Scientist: The target is 5-carboxymethyl-2-hydroxymuconate isomerase from Alphaproteobacteria, possibly one domain of it.

Target sequence: MPHLSIQYSPQLDQSHDIKALCEQLGEVMVETGVFPRAGVRVRAFPAHHEFVADGHPDNAFVAMQAFVGAGRSLEDKQGAGSAIYAVAEAFFSDRLAGGHFLLSFEIFENDPALSWKRNTILPRLKVEAEPR

Starting binder, a nanobody numbered straight along the chain: QVQLQESGGGLVQAGGSLRLSCATSTHFIRALTMAWFRQAPGKEREFVAVLEWSERKADYANSVKNRFTISRDNAKNTVYLQMNSLKPEDTAVYYCAAWFYPSDVEDAEGYKNWGQGTQVTVSS

Here is the predicted structure of the unmutated complex.
Amino acid sequence: MPHLSIQYSPQLDQSHDIKALCEQLGEVMVETGVFPRAGVRVRAFPAHHEFVADGHPDNAFVAMQAFVGAGRSLEDKQGAGSAIYAVAEAFFSDRLAGGHFLLSFEIFENDPALSWKRNTILPRLKVEAEPR
Amino acid sequence: QVQLQESGGGLVQAGGSLRLSCATSTHFIRALTMAWFRQAPGKEREFVAVLEWSERKADYANSVKNRFTISRDNAKNTVYLQMNSLKPEDTAVYYCAAWFYPSDVEDAEGYKNWGQGTQVTVSS
């Protein structure tokens, strides 16, 4: 089950709608066809304390990590990763035009022997999708 | 999954112009690399044009350079192929293709999403 974790500089809450970012990223994760909707999760955490590069007060960051299950090809992971990054890049295009912003994204693959999950959303969605 | 629908094909006389459209199901068209391929009867599908998601990387097959232009309208979630100075050898079914990260943008096998195709026929 894929999930996306985002840490970011709190100043961005004054200029960007981080909830909308999470919604757009969740939507594009599904649209790639690489991840099933029922398992997709995106959440963002403002950094309570931070230091960025040279410490300039205008510096801000967004760091994103996707955690995905094993078994997907490198090509599928690269496609999903490119889609996620491109949406984030467009969302922060104003900040990327300046000299005080760092946007990063990495994908991590879970070891299946070290992964535990139970998903009650999936069976609910299957019932709601069936005609009566 | 991203769905693609081509339109704008038809019969046109040599020297004429035609604009193909490829509507996408996604609000994230700016994250897609979009390409046109074509297939004439008895021939293999061949590369025509590509627009990488950055919009500054358009490229064309040699046979269509300076006659065809690929473009994108992000607000309409649509990619276009403007075809000018059409020749009978341009007669083919034209396919729209898309993927977020094709390994080779000119290789049909690098694209996961395909339209059904639209026929272009150029008469002399």

Every statement about binding here is inferred from computed structures; nothing has been measured.

Scientist: The first mutation is A31L, in the binder's CDR1. What happens?

Colleague: It ranks far lower than the starting design, which stays the working design. Ala31 has only slight contact with the target's Ala83 and Ala86, and with Leu31 the prediction no longer settles on a trustworthy placement. A likely reason is size: leucine is much bulkier than alanine, and there may be no room for it here.

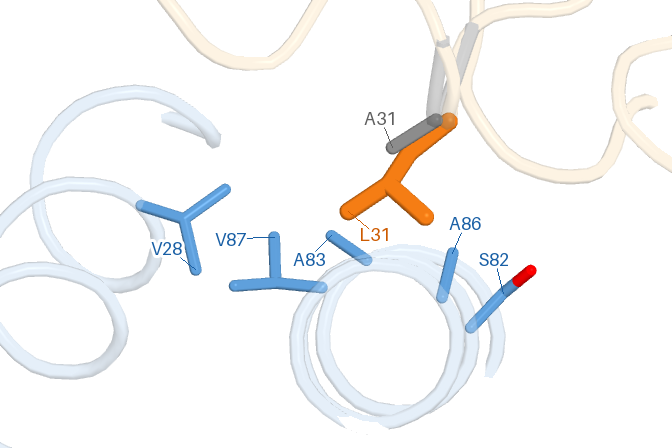
Close-up of A31L laid onto the earlier design's pose, with the old side chain in gray, the new one in orange and the target's Val28, Ser82, Ala83, Ala86 and Val87 in blue. In every panel, a dashed line is a polar contact in that particular model; a bond that most other predictions lack is treated as absent in the text.

Scientist: Still in CDR1, what does F28L do?

Colleague: F28L scores far below the working design and is dropped. Phe28 lies against a broad patch of the target: Gln24, Glu27, Val28, Glu31 and Val87. Once it is leucine, no dependable contacts are predicted at this position. Leucine is also greasy, but it has no aromatic ring, so it probably covers that patch less well.

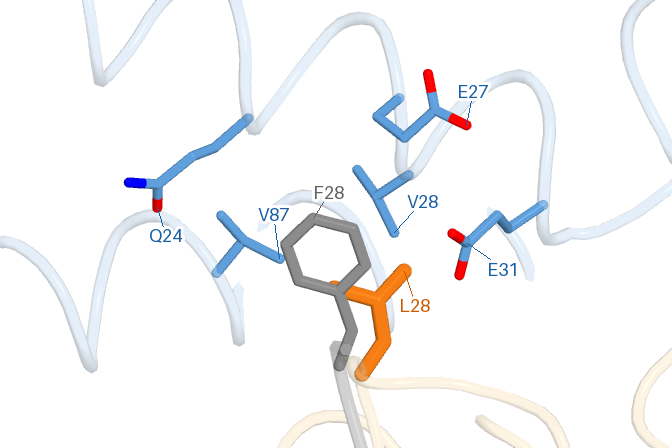
Close-up of F28L beside the target's Gln24, Glu27, Val28, Glu31 and Val87.

Scientist: This round makes two mutations at once, H27K + S54R, one in CDR1 and one in CDR2. How does the pair fare?

Colleague: The pair ranks higher and becomes the working design. Before the change, the binder's His27 just grazes the target's Glu31, and Ser54 has no lasting contact. Afterwards, Lys27 forms a salt bridge with the target's Glu27, and Arg54 forms one with the target's Glu89. Opposite charges plausibly account for the predicted gain, but the two arrive together, so neither can be given the credit alone.

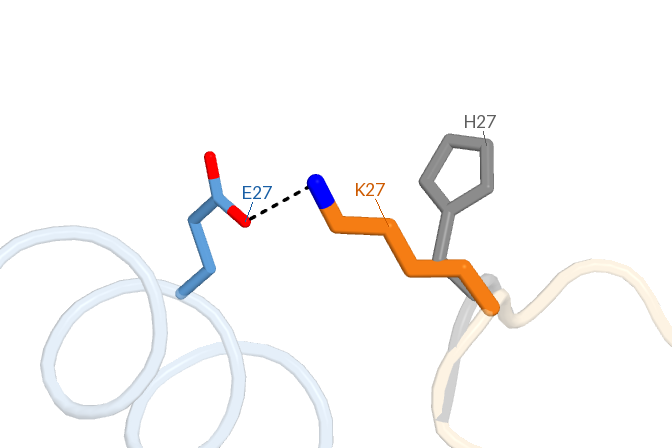
Close-up of H27K beside the target's Glu27.

Scientist: Another pair: F28W in CDR1 + W99T in CDR3. Where does that land?

Colleague: Far below the working design, which stays unchanged. Phe28 covers the same five-residue patch as before, and Trp99 rests on the target's Gly79. With both replaced, the model gives no reliable position for either new side chain. Threonine is much smaller than tryptophan and has no ring, while tryptophan is larger than phenylalanine, so either swap could be to blame. This round can't separate them.

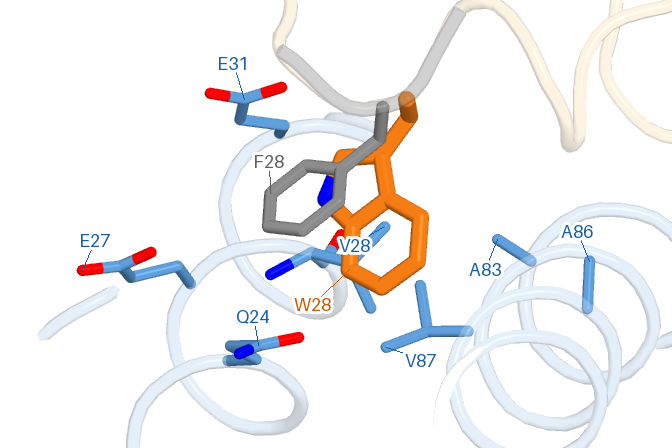
Close-up of F28W laid onto the earlier design's pose, with the target's Gln24, Glu27, Val28, Glu31, Ala83, Ala86 and Val87.

Scientist: Now CDR3, with F100K. What does a lysine do there?

Colleague: It ranks far lower, so Phe100 stays. Phe100 sits against the target's Thr32, Gly79 and Ala83, and its backbone hydrogen-bonds to Ser82. With Lys100, the predicted interface is too uncertain to read. Swapping a greasy ring for a charged chain probably costs the packing against these small residues.

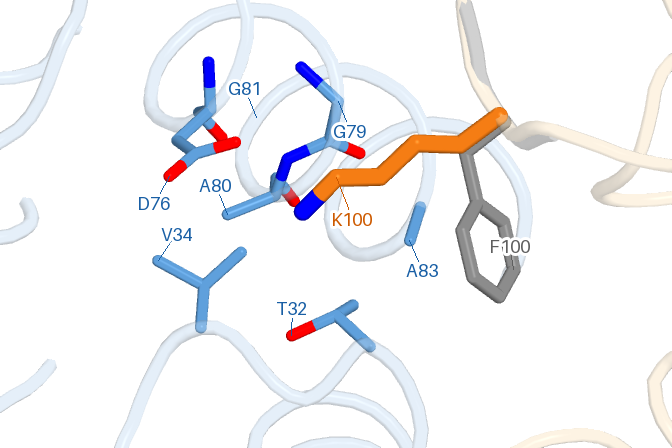
Close-up of F100K laid onto the earlier design's pose, with the target's Thr32, Val34, Asp76, Gly79, Ala80, Gly81 and Ala83.

Scientist: And the neighbouring residue, with Y101D?

Colleague: Y101D scores below the working design, a plain drop but a smaller one than F100K gives, and it isn't kept. Tyr101 packs against the target's Gln78 and Ser82. Asp101 keeps Ser82, even gaining a hydrogen bond to it, but loses Gln78. The backbone hydrogen bond from the binder's Phe100 to Ser82 disappears too. Aspartate is smaller and has no ring, so one new polar contact probably doesn't make up for the lost surface.

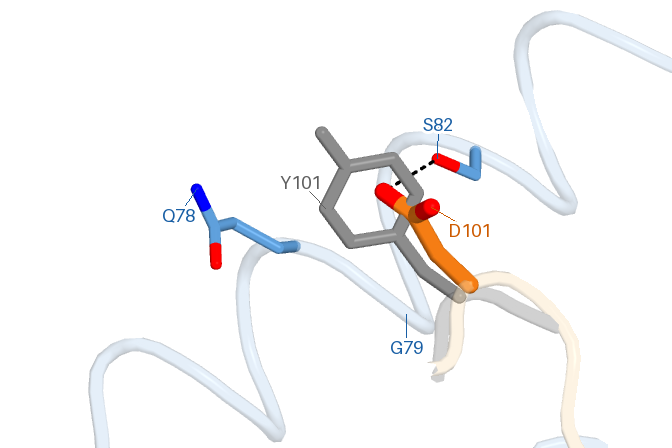
Close-up of Y101D beside the target's Gln78, Gly79 and Ser82.

Scientist: Back to position 100 with F100H. Histidine keeps a ring, so how does it rank?

Colleague: Far lower, and the working design stands. Phe100 still has its contacts with Thr32, Gly79 and Ala83 and its backbone bond to Ser82, whereas His100 leaves no arrangement the model is sure of. Histidine's ring is smaller and more polar than phenylalanine's, which may suit this spot poorly.

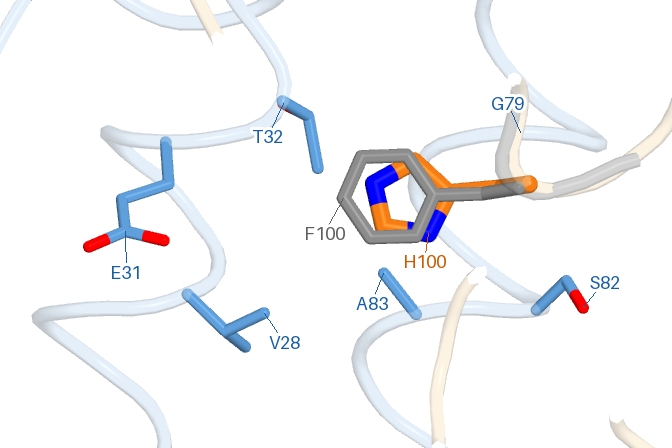
Close-up of F100H laid onto the earlier design's pose, with the target's Val28, Glu31, Thr32, Gly79, Ser82 and Ala83.

Scientist: In CDR2, what about W53F?

Colleague: It ranks about level with the working design, so Trp53 is retained. In the current model, Trp53 packs on the target's Ala86 and hydrogen-bonds to Ser82. Phe53 keeps the Ala86 contact and gives up the hydrogen bond. Since the ranking hardly moves, that bond seems to matter little to the prediction, and an aromatic ring of either size appears to serve.

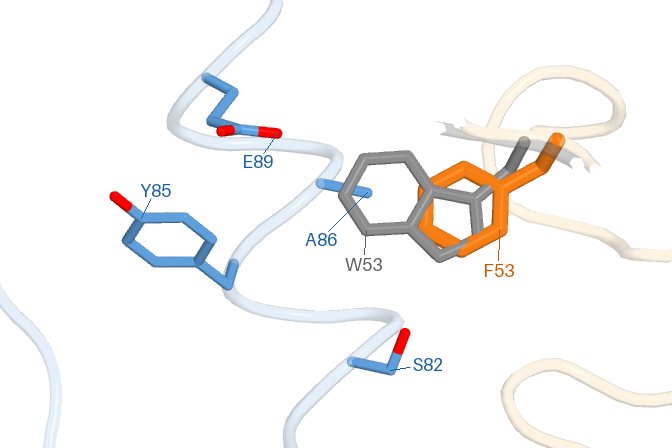
Close-up of W53F beside the target's Ser82, Tyr85, Ala86 and Glu89.

Scientist: Position 100 again, this time F100Y. What does tyrosine do?

Colleague: F100Y ranks higher and is carried forward. Tyr100 keeps everything Phe100 has, namely Thr32, Gly79, Ala83 and the backbone bond to Ser82, and adds a hydrogen bond to the target's Glu31. Nearby, the binder's Val2 picks up contact with Glu31 while Phe28 loses its own. The simplest reading is that tyrosine keeps the large ring and adds a hydroxyl that can hydrogen-bond.

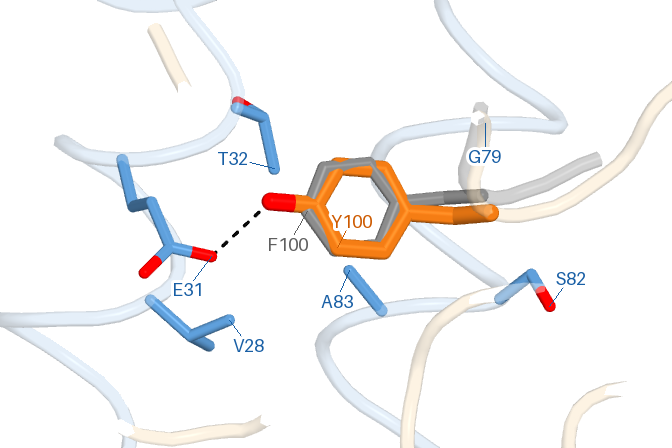
Close-up of F100Y beside the target's Val28, Glu31, Thr32, Gly79, Ser82 and Ala83.

Scientist: The next round pairs F28L with W53L. How does this combination do?

Colleague: It falls far below the working design and is set aside. Phe28 now covers Gln24, Glu27, Val28 and Val87, and Trp53 touches Tyr85, Ala86 and Glu89. With two leucines, neither contact set is predicted with confidence. Both positions lose an aromatic ring. F28L alone also ranks far lower in its earlier round, so it could be enough to explain this result; what W53L adds is unknown.

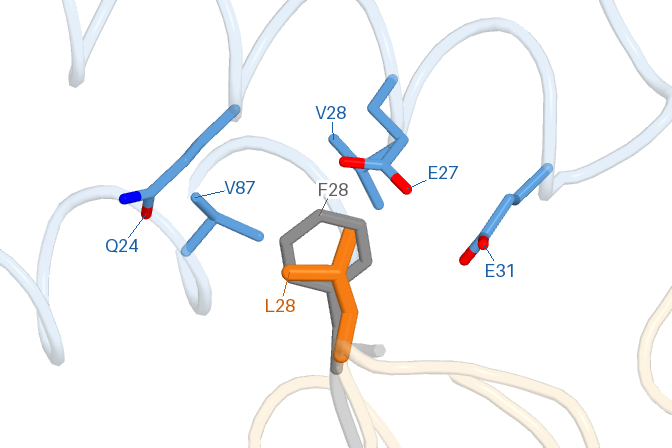
Close-up of F28L, from the paired mutation, beside the target's Gln24, Glu27, Val28, Glu31 and Val87.

Scientist: What about R30F in CDR1?

Colleague: R30F scores above the working design and takes its place. Arg30 has no lasting contact with the target, while Phe30 packs against Val87 and Ala90. Those are both greasy residues, so a greasy ring is a natural match for them.

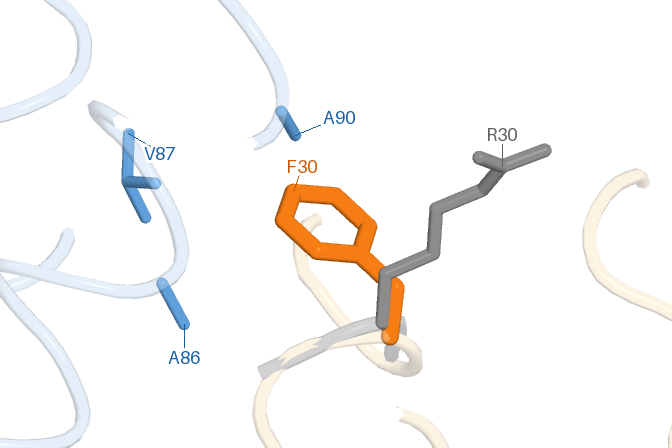
Close-up of R30F beside the target's Ala86, Val87 and Ala90.

Scientist: With tyrosine now at position 100, what does Y100D do?

Colleague: It ranks far lower, and Tyr100 stays. Tyr100 holds Glu31 by a hydrogen bond, packs on Thr32, Gly79 and Ala83, and keeps its backbone bond to Ser82. For Asp100, the model offers no contacts worth trusting. Aspartate loses the ring and would also bring a negative charge near the target's negative Glu31, probably an unfavorable swap.

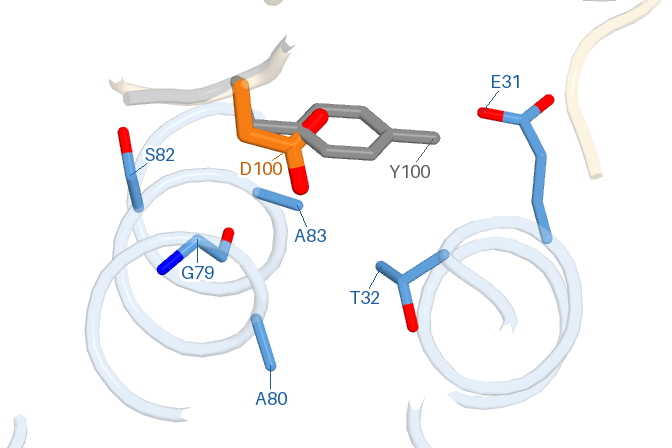
Close-up of Y100D laid onto the earlier design's pose, with the target's Glu31, Thr32, Gly79, Ala80, Ser82 and Ala83.

Scientist: F28L comes up once more, now alone on the improved background. Does the background change the answer?

Colleague: No, it still ranks far lower and is not adopted. This time the contacts can be read: Leu28 keeps Val28 and Val87 but loses Gln24 and Glu27. Other contacts go as well: Val2 with Glu31, the salt bridge between the binder's Lys27 and the target's Glu27, and Tyr100's hydrogen bond to Glu31. The smaller, ringless side chain seems to hold less of the patch, and the contacts around it weaken in the model.

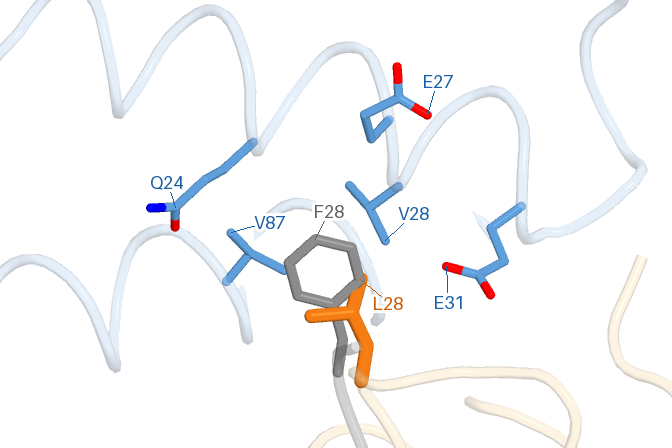
Close-up of F28L on the improved background, beside the target's Gln24, Glu27, Val28, Glu31 and Val87.

Scientist: And F30Y, which adds a hydroxyl at position 30?

Colleague: It comes out roughly even with the working design, so Phe30 remains. Both Phe30 and Tyr30 pack on the target's Val87 and Ala90. The hydroxyl gains no new contact, which fits the flat result.

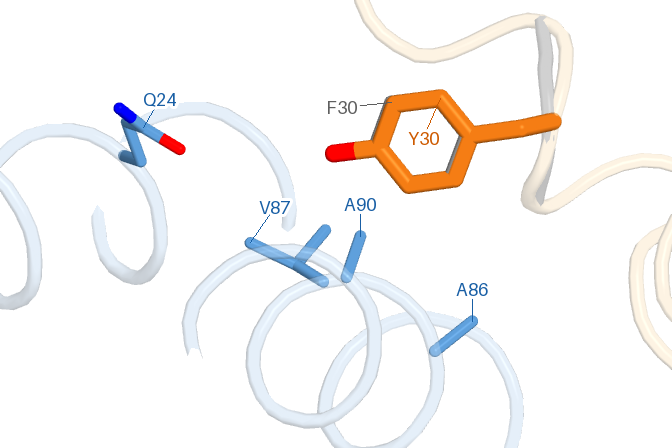
Close-up of F30Y beside the target's Gln24, Ala86, Val87 and Ala90.

Scientist: This round joins R54H in CDR2 with Y100R in CDR3. What comes of it?

Colleague: The pair scores far below the working design, which is unchanged. Arg54 packs on Tyr85 and forms a salt bridge with Glu89, and Tyr100 has its full set of contacts. After the change, neither position has a pose the model can vouch for. Arginine at 100 puts a charged chain where a ring sits, as lysine does in the earlier round, so it is a plausible cause. R54H isn't tested separately, so its share is unknown.

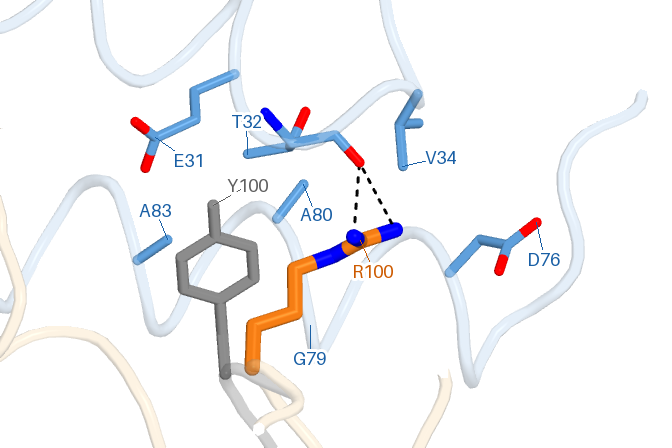
Close-up of Y100R, from the paired mutation, beside the target's Glu31, Thr32, Val34, Asp76, Gly79, Ala80 and Ala83.

Scientist: Which design is best overall, then?

Colleague: The one carrying H27K + S54R + F100Y + R30F. It ranks far higher than the start, though its predicted interface is only moderately confident.

Best design: QVQLQESGGGLVQAGGSLRLSCATSTKFIFALTMAWFRQAPGKEREFVAVLEWRERKADYANSVKNRFTISRDNAKNTVYLQMNSLKPEDTAVYYCAAWYYPSDVEDAEGYKNWGQGTQVTVSS

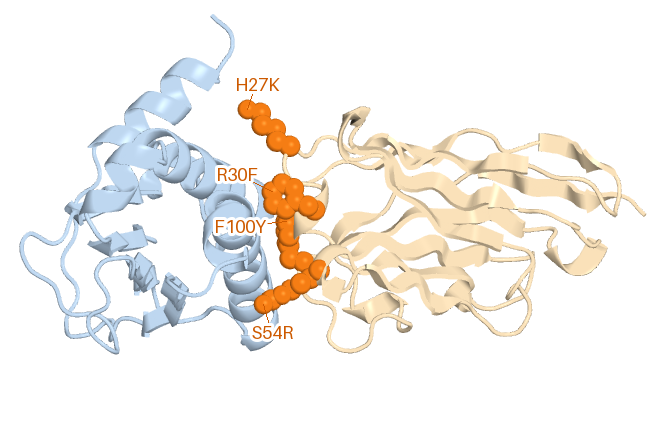
The whole final complex, with the target in pale blue, the binder in pale orange and the side chains that differ from the start as orange spheres.

Scientist: So what does this target want from a binder?

Colleague: The predictions favor aromatic rings over the target's helical surface, with positive charges placed to meet its acidic residues.

Position 100 favors tyrosine, with phenylalanine next. Lysine, histidine and aspartate each rank far lower there, and so does arginine, though only alongside R54H. Position 28 favors phenylalanine: leucine fails every time, while tryptophan is tried only together with W99T and stays unresolved. At position 30, phenylalanine and tyrosine do equally well against Val87 and Ala90. Position 101 favors tyrosine over aspartate, and position 53 accepts tryptophan or phenylalanine.

For charge, Lys27 facing the target's Glu27 and Arg54 facing Glu89 look useful, but they are only tested as a pair. Lys112 forms a salt bridge with Asp76 in both the starting and final models, and Trp99 packs on Gly79; neither has been tested by itself.

What to avoid is a charged side chain at 100, the loss of the ring at 28, and extra bulk at 31, where leucine ranks far below alanine.